Q: What is the starting design, and how does it sit on its target?

A: It is a nanobody against a Dabb family protein from Micrococcales. All structures and the effects of every change are computed predictions, not measurements.

Target: MTAVRHTVAFALPHPPDSAEEAAFLADARRLATIPGVEGFVVLRADGGELPLALSMEFADRDAYAAYDADPLHRDFVERRWLPTVTAFQEADFAVVPPPSALG

Starting nanobody: QVQLQESGGGLVQAGGSLRLSCAASGRTFNYYQSGWYRQAPGKERELVATIIKGRPNIYADSVRGRFTIARDNAKNTVYLQMNSLNPEDTAVYYCNAWALGRGTIIYYAYWGQGTQVTVSS

Predicted starting complex, target first:
């Protein structure tokens, strides 16, 4: 089993701290309720072209695939992500576990 | 710079068909996603159909089985075949695409100006 960290940096057409940004991020935070999502965070960039990011972790690729197919995730993609986001970069990582935890 | 141009809209009677086209102008266009949205008066824009690279096409429930999205890479064009049209399909139809920016690993969203589809009863 290899844990996966899914991170997406992105831009919105709304000013930082606007009501529109807050509404988008509130909808995005609902993704954390999908079974299998762990360590969900919303981030502001400390530089670079993309000012926001979502990051979350899954215990394995099967949990990630279940998230991808979940109706709440699909609804968010269709109703919020695709019509609103102006630019994005996705990065998925396999977690490298700490050494010697099991001997 | 990439520009998207819709065509193929118009007036059609209920039960009829239309084929919308979305031609991309500019140089190489590395698609992540191409899709169609629609917006009826007084309503929010809604997804109609989309192609995401490496995934099955997605259709709104209201159009499933009646509309088909397809891409012709040689012509750099995305099509929406709309069959069995009914008056509730009346809307402005917008195409969009997500493509890599030149010299970058960032995908940018591009939108067309829209084409009117009117279905009379």
């Amino acid at each position: 089993m290899t844990a996966v960290r899914h991170t997406v940096a992105f831009a919105l057409p709304h000013p930082p701290d606007s009501a529109e940004e807050a509404a988008f991020l509130a909808d995005a935070r609902r993704l954390a309720t999908i079974p299998g999502v762990e360590g969900f965070v919303v981030l502001r960039a400390d530089g670079g072209e993309l000012p926001l990011a979502l990051s979350m972790e899954f215990a394995d690729r099967d949990a990630y695939a279940a998230y991808d197919a979940d109706p709440l995730h699909r609804d968010f993609v269709e109703r919020r992500w695709l019509p609103t986001v102006t630019a994005f970069q996705e990065a998925d990582f396999a977690v490298v576990p700490p050494p010697s935890a099991l001997g | 710079q990439v520009q998207l141009q819709e065509s193929g809209g118009g007036l059609v009677q209920a039960g009829g068909s239309l084929r919308l086209s979305c031609a991309a102008s500019g140089r190489t266009f590395n698609y992540y996603q191409s899709g169609w949205y629609r917006q009826a008066p007084g309503k929010e824009r809604e997804l109609v159909a989309t192609i995401i690279k490496g995934r099955p096409n997605i259709y709104a429930d209201s159009v499933r089985g009646r509309f088909t999205i397809a891409r012709d890479n040689a012509k750099n064009t995305v099509y929406l075949q709309m069959n069995s049209l009914n008056p509730e399909d009346t809307a402005v139809y917008y195409c969009n695409a997500w493509a890599l920016g030149r010299g970058t690993i960032i995908y940018y969203a591009y939108w067309g100006q829209g084409t009117q589809v009117t279905v009379s009863s």

Numbering is sequential along each chain, not by an antibody scheme. The binder's CDR3 loop lies along a target strand, where binder Tyr107 and Ala109 make backbone hydrogen bonds to target Phe88 and Thr86, and binder Trp98 covers target Val85 through Phe88. CDR1 touches target Leu82 and Phe88, the framework meets target Glu78 and Pro83, and CDR2's Arg55 forms a salt bridge with target Asp68.

Q: The first trial makes N96G, Y108L and A109Y in CDR3. What happens?

A: Predicted affinity decreases sharply, and no reliable pose emerges. Leucine cannot make binder Tyr108's hydrogen bond to target Glu49, tyrosine may crowd the pairing at target Thr86, and glycine may loosen the loop's base. Any of these could be responsible.

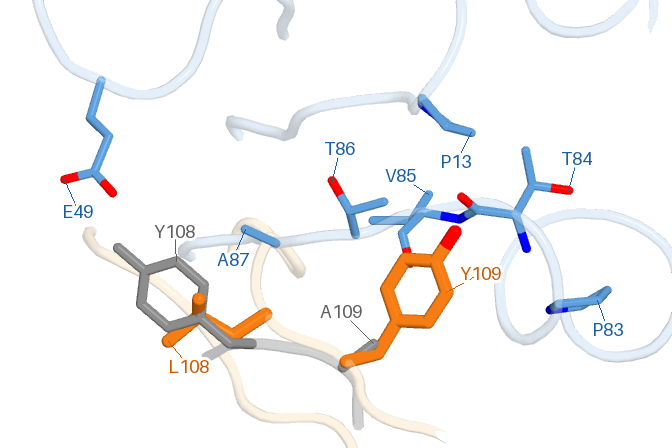
A109Y and Y108L laid onto the earlier pose near target Glu49 and Thr86, with old side chains gray, new ones orange and target residues blue. Throughout, dashed lines are the polar contacts of just the one model drawn; the text goes by what most predictions agree on, which may be fewer bonds.

Q: What about I105V, in CDR3?

A: Predicted affinity is essentially unchanged. Valine rests on target Gln89 as isoleucine does, so the extra carbon seems dispensable. The start remains the running best.

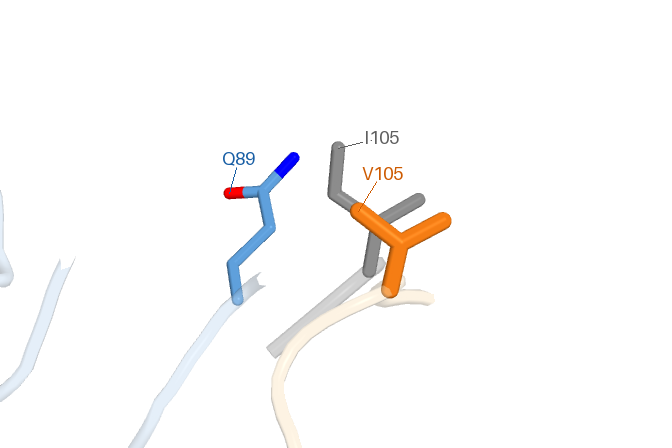
I105V beside target Gln89.

Q: And W98G, in the same loop?

A: It brings a large decrease in predicted affinity, leaving the pose uncertain. Glycine has no side chain to replace the tryptophan's cover over target Val85 through Phe88, which suggests this packing anchors the interface.

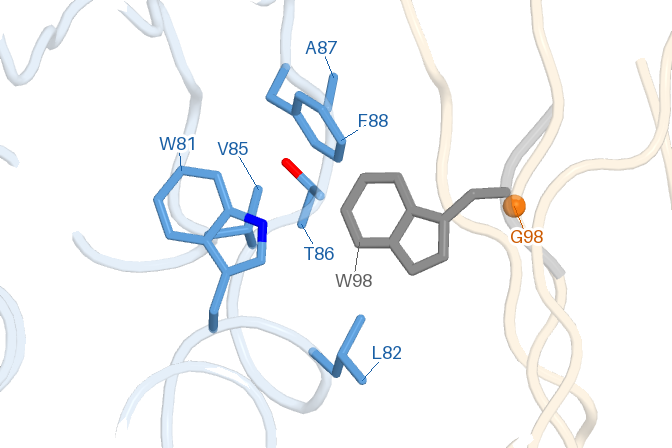
W98G beside target Val85 through Phe88.

Q: How do R55K in CDR2 and A109V in CDR3 fare?

A: Predicted affinity decreases steeply, again without a dependable pose. Lysine keeps the charge that pairs with target Asp68, while branched valine may fit poorly beside target Thr86. Their effects cannot be separated here.

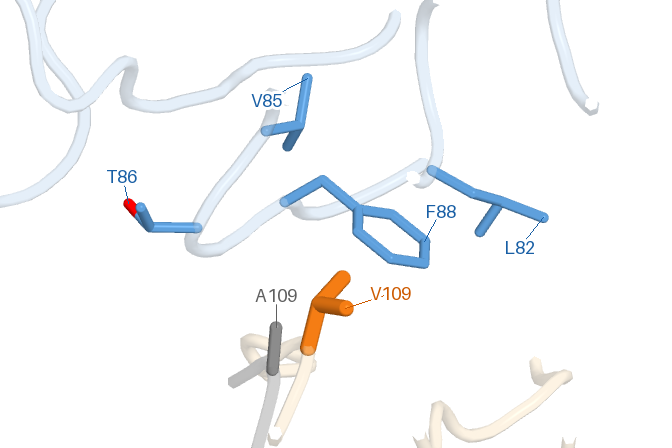
A109V near target Val85 and Thr86.

Q: What comes of Y32W in CDR1 with I105T?

A: Predicted affinity increases, making this the running best. Binder Trp32 keeps the tyrosine's contact with target Phe88, and its larger ring also reaches target Leu82. Binder Thr105 replaces packing on target Gln89 with a hydrogen bond, suiting that polar amide, and binder Ile106 now touches it too. Either change could supply the gain.

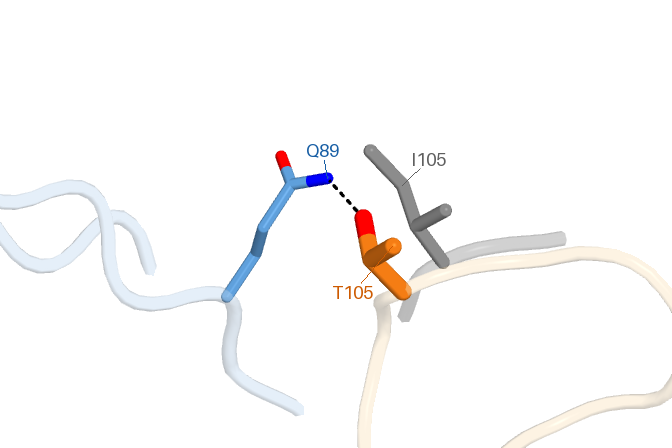
I105T beside target Gln89.

Q: On that background, what do R55N, I106Y and Y107L do?

A: They decrease predicted affinity. The salt bridge to target Asp68 disappears, and binder Trp111 leaves target Pro83. Binder Tyr106 adds target Glu49 to its contacts, while binder Leu107 preserves the backbone bond and packing with target Phe88. No single cause stands out.

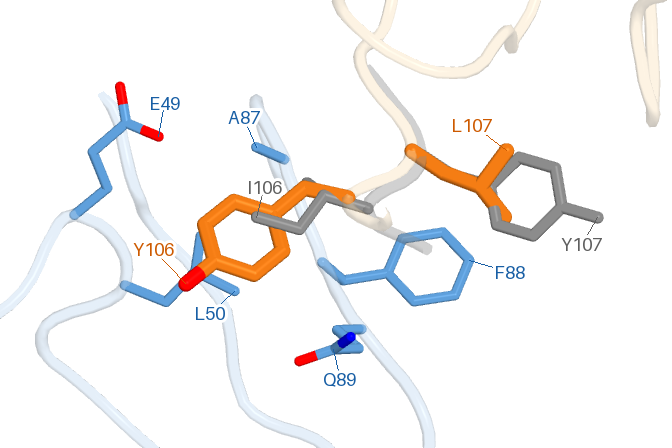
I106Y and Y107L near target Glu49, Leu50 and Phe88.

Q: What about I106M?

A: Predicted affinity decreases. Methionine keeps isoleucine's contacts with target Leu50 and Gln89 and adds target Glu49. Extra reach does not help, perhaps because a compact, branched side chain better supports the neighbouring strand pairing.

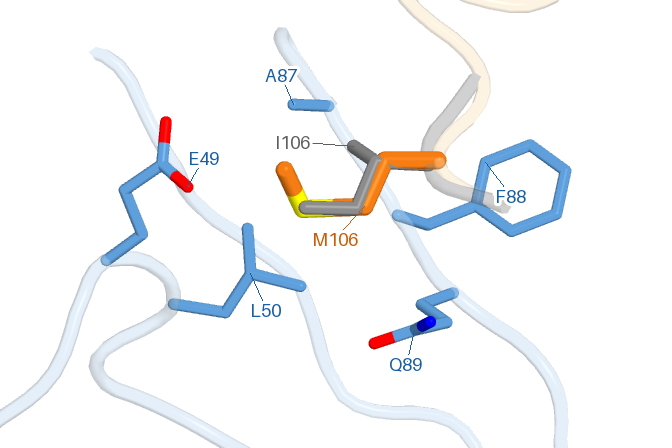
I106M among target Glu49, Leu50 and Gln89.

Q: And Y108K?

A: There is a decrease in predicted affinity. Lysine forms a salt bridge with target Glu49 but gives up the tyrosine's packing on that residue and on target Ala87. A ring that both packs and hydrogen bonds appears to be worth more than a complementary charge.

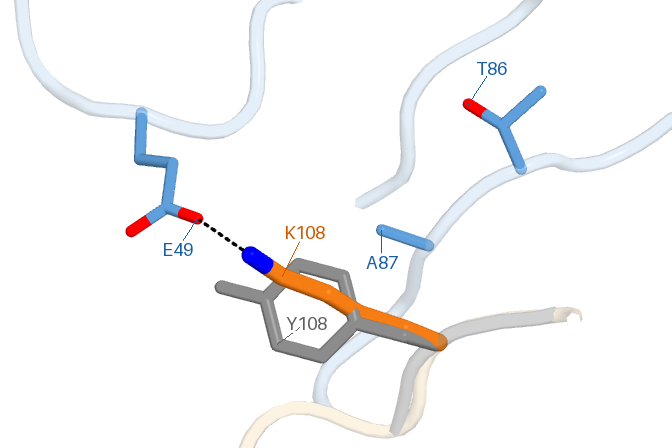
Y108K near target Glu49 and Ala87.

Q: What does I106Y do alone?

A: Predicted affinity decreases greatly. Tyrosine touches target Glu49, Leu50 and Gln89, while binder Trp98 loses a contact it has in the running best, with target Leu82. The bulky ring may shift the loop, though the contacts do not explain why the loss is milder alongside R55N and Y107L.

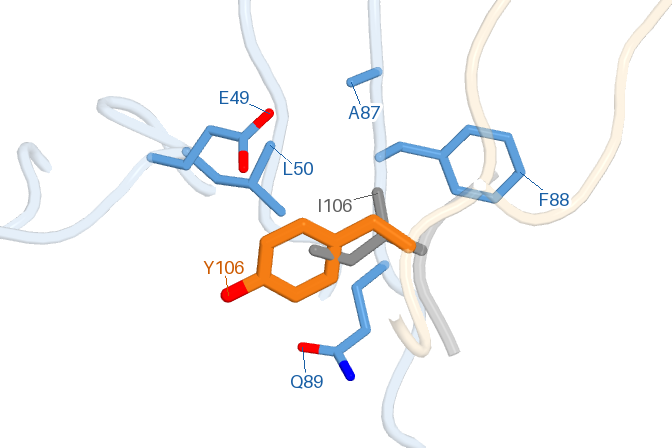
I106Y among target Glu49, Leu50 and Gln89.

Q: How does Y107K fare with A109V?

A: The pair decreases predicted affinity. Both backbone bonds survive, and lysine still lies against target Phe88. However, binder position 109 stops packing on target Thr86, and binder Trp98 loses target Val85, Thr86 and Ala87. One or both changes seem to disturb the packing around the paired strands.

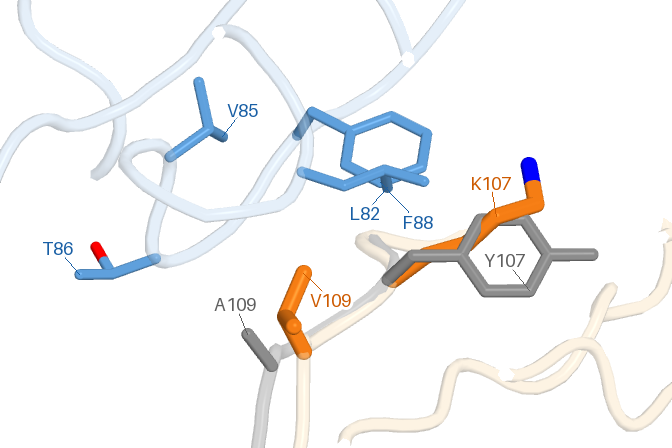
Y107K and A109V near target Thr86 and Phe88.

Q: What about N96Y with I106F?

A: Predicted affinity decreases here. Binder Tyr96 packs against target Leu82, which asparagine only grazes. Framework Tyr37 gains that contact too, plus a hydrogen bond to the backbone of target Glu78. Binder Phe106 reaches target Glu49, like the other long replacements there, and may outweigh those additions.

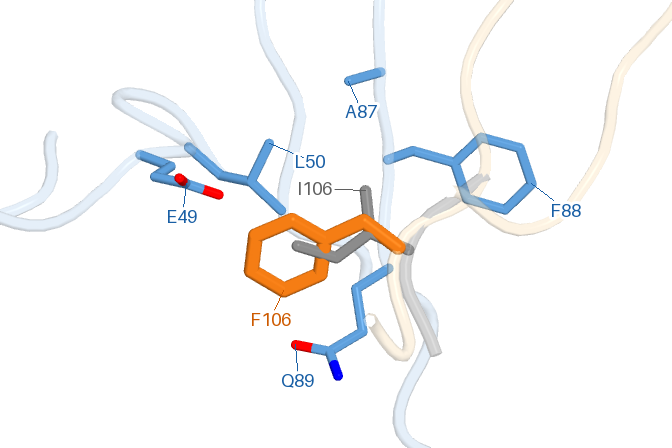
I106F among target Glu49, Leu50 and Gln89.

Q: And the charge reversal R55E?

A: Predicted affinity holds about level, and the running best stays. Glutamate loses the salt bridge to target Asp68 and finds no lasting partner. That bridge apparently contributes little, which points suspicion toward the changes accompanying R55K and R55N.

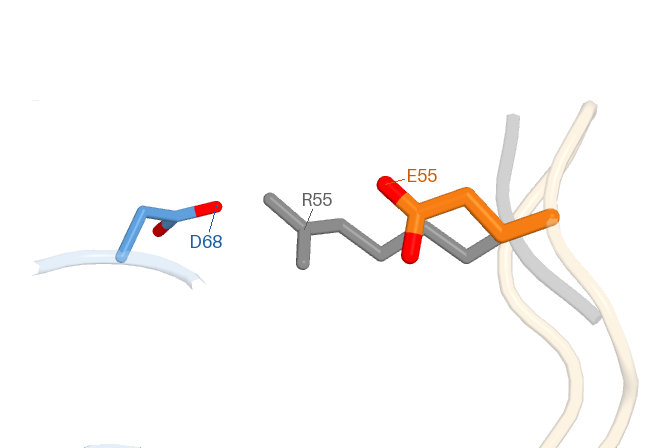
R55E near target Asp68.

Q: What follows from W32F with A109W?

A: Predicted affinity decreases markedly, and the pose cannot be trusted. Phenylalanine offers less surface to target Leu82 and Phe88, while tryptophan may be too large beside target Thr86. Crowding would fit the other losses involving binder position 109, but no trial changes it alone.

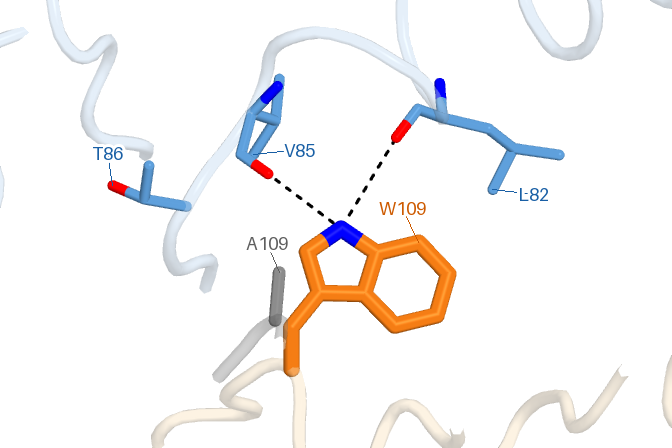
A109W near target Leu82, Val85 and Thr86.

Q: What does N96F do?

A: It increases predicted affinity and becomes the running best. Phenylalanine itself only brushes target Leu82, but binder Tyr37 gains packing there and a hydrogen bond to target Glu78's backbone, as in the N96Y trial. The benefit may be indirect, with the ring settling the framework against the target.

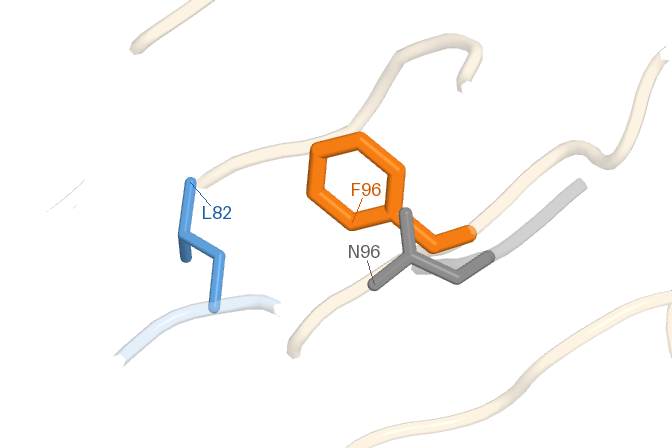
N96F beside target Leu82.

Q: What about the reversion F96N, with T105P and Y107F?

A: Predicted affinity decreases. Binder Tyr37 loses its hydrogen bond, consistent with removing the ring at 96. Proline touches target Gln89 without hydrogen bonding, and binder Ile106 loses that residue. Binder Phe107 keeps both interactions with target Phe88. The reversion plausibly explains at least part of the loss.

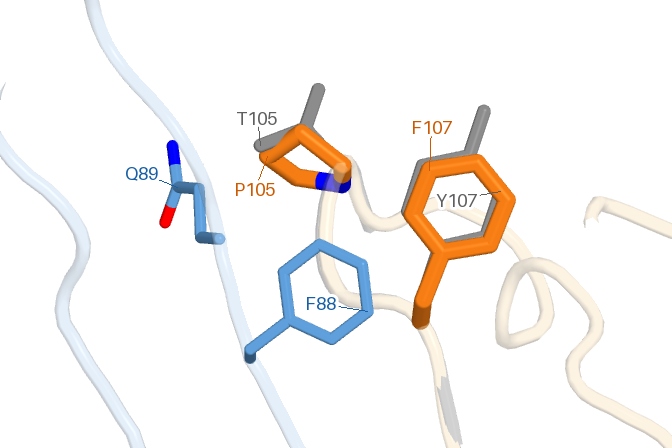
Y107F and T105P beside target Phe88 and Gln89.

Q: How do N30S and Q33S fare in CDR1?

A: Together they decrease predicted affinity. Binder position 30 has no stable contact before or after. The shorter Ser33 nearly loses target Leu82, and binder Tyr37 stops packing there. Binder Trp32 gains contact with target Trp81 and Leu82, apparently without compensating.

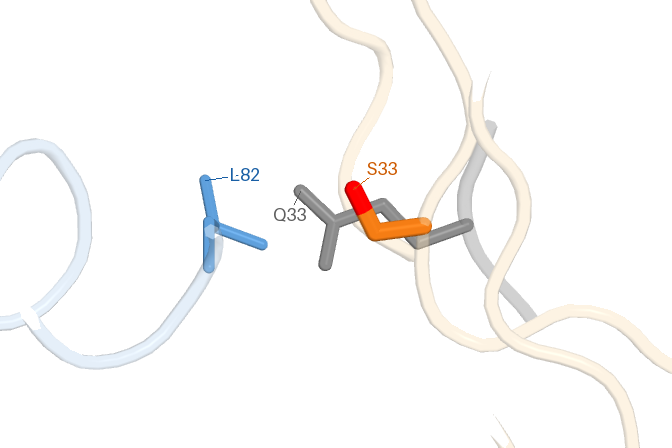
Q33S beside target Leu82.

Q: And Q33S with I58G in CDR2 and W98F?

A: Predicted affinity increases, and all three enter the running best. Binder Phe98 keeps target Leu82, Val85 and Phe88 while releasing Thr86 and Ala87. Binder Ser33 scarcely reaches target Leu82, and Gly58 drops a faint contact with target Glu78. Meanwhile binder Trp32 gains target Trp81 and Leu82, and binder Phe96 packs on that leucine. Smaller side chains may let the rings seat better, but no single change can be credited.

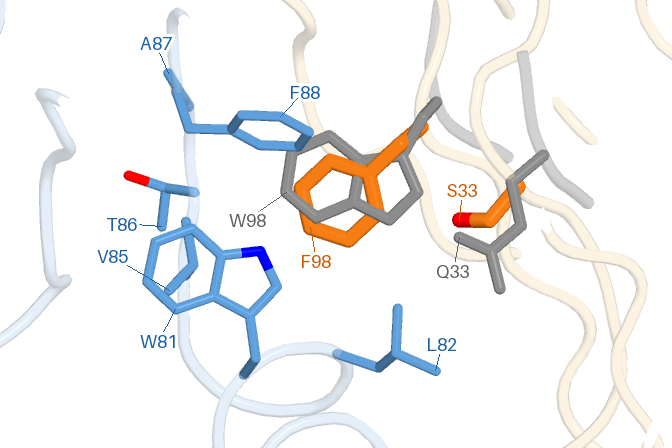
W98F and Q33S near target Trp81, Leu82, Val85 and Phe88.

Q: What comes of I52F and N57I in CDR2, with A99I in CDR3?

A: Predicted affinity hardly moves, so none is kept. Binder Phe52 turns glancing contacts with target Val77 and Leu82 into packing, while binder positions 57 and 99 still lack a steady partner. The contacts do not explain why the added packing brings no gain.

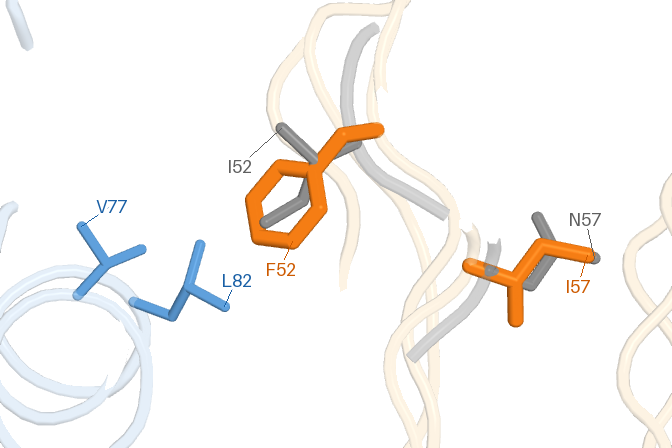
I52F and N57I, with target Val77 and Leu82.

Q: What about F96L, Y107P and Y108M?

A: Predicted affinity decreases heavily, with no credible pose. Proline lacks the backbone NH used in strand pairing, so it may break the link to target Phe88. The other changes remove rings facing target Leu82 and Glu49, and all three could contribute.

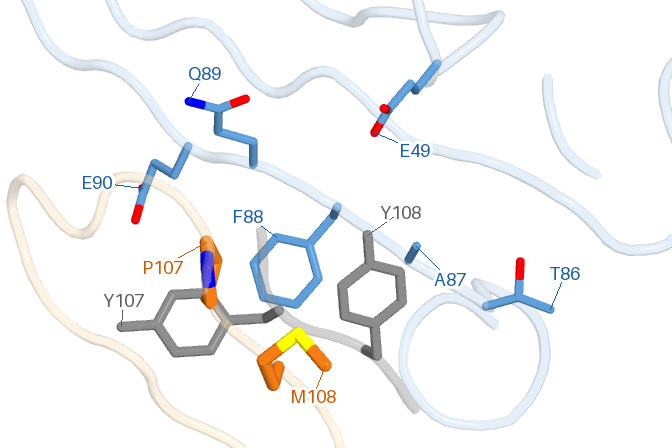
Y107P and Y108M near target Glu49, Ala87 and Phe88.

Q: Which design is best overall?

A: The one carrying Y32W, Q33S, I58G, N96F, W98F and I105T. Its modelled interface is confident, and its predicted affinity is far above the start's.

Final nanobody: QVQLQESGGGLVQAGGSLRLSCAASGRTFNYWSSGWYRQAPGKERELVATIIKGRPNGYADSVRGRFTIARDNAKNTVYLQMNSLNPEDTAVYYCFAFALGRGTTIYYAYWGQGTQVTVSS

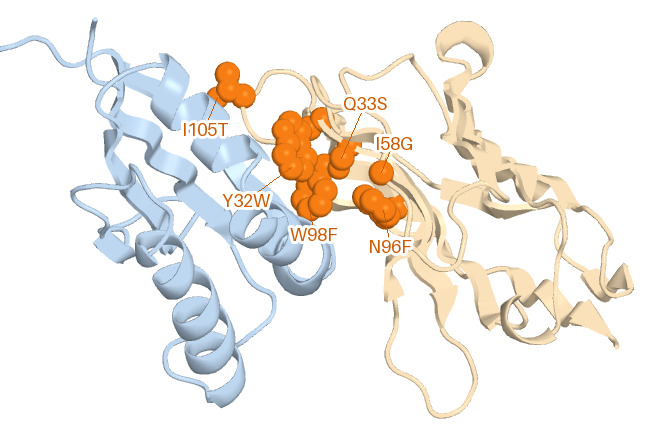
The final complex, with the target pale blue, the binder pale orange and side chains that differ from the start as orange spheres.

Q: What does this target want from a binder?

A: The predictions favor backbone pairing with target Thr86 and Phe88 through binder positions 109 and 107, next to aromatic cover for target Trp81, Leu82, Val85 and Phe88. Binder Trp32, Phe96 and Phe98 supply that cover, while framework Tyr37, Leu47 and Trp111 hold the stretch from target Glu78 to Pro83.

Along CDR3, they favor compact isoleucine at 106 against target Leu50, and tyrosine at 108 to pack on and hydrogen bond with target Glu49. Threonine at 105 suits target Gln89, though its benefit is not isolated. The salt bridge from binder Arg55 looks optional.

They disfavor glycine at binder position 98, longer or aromatic side chains at 106, and lysine at 108. Proline at 107 and anything larger than alanine at 109 also look risky, though both appear only alongside other changes.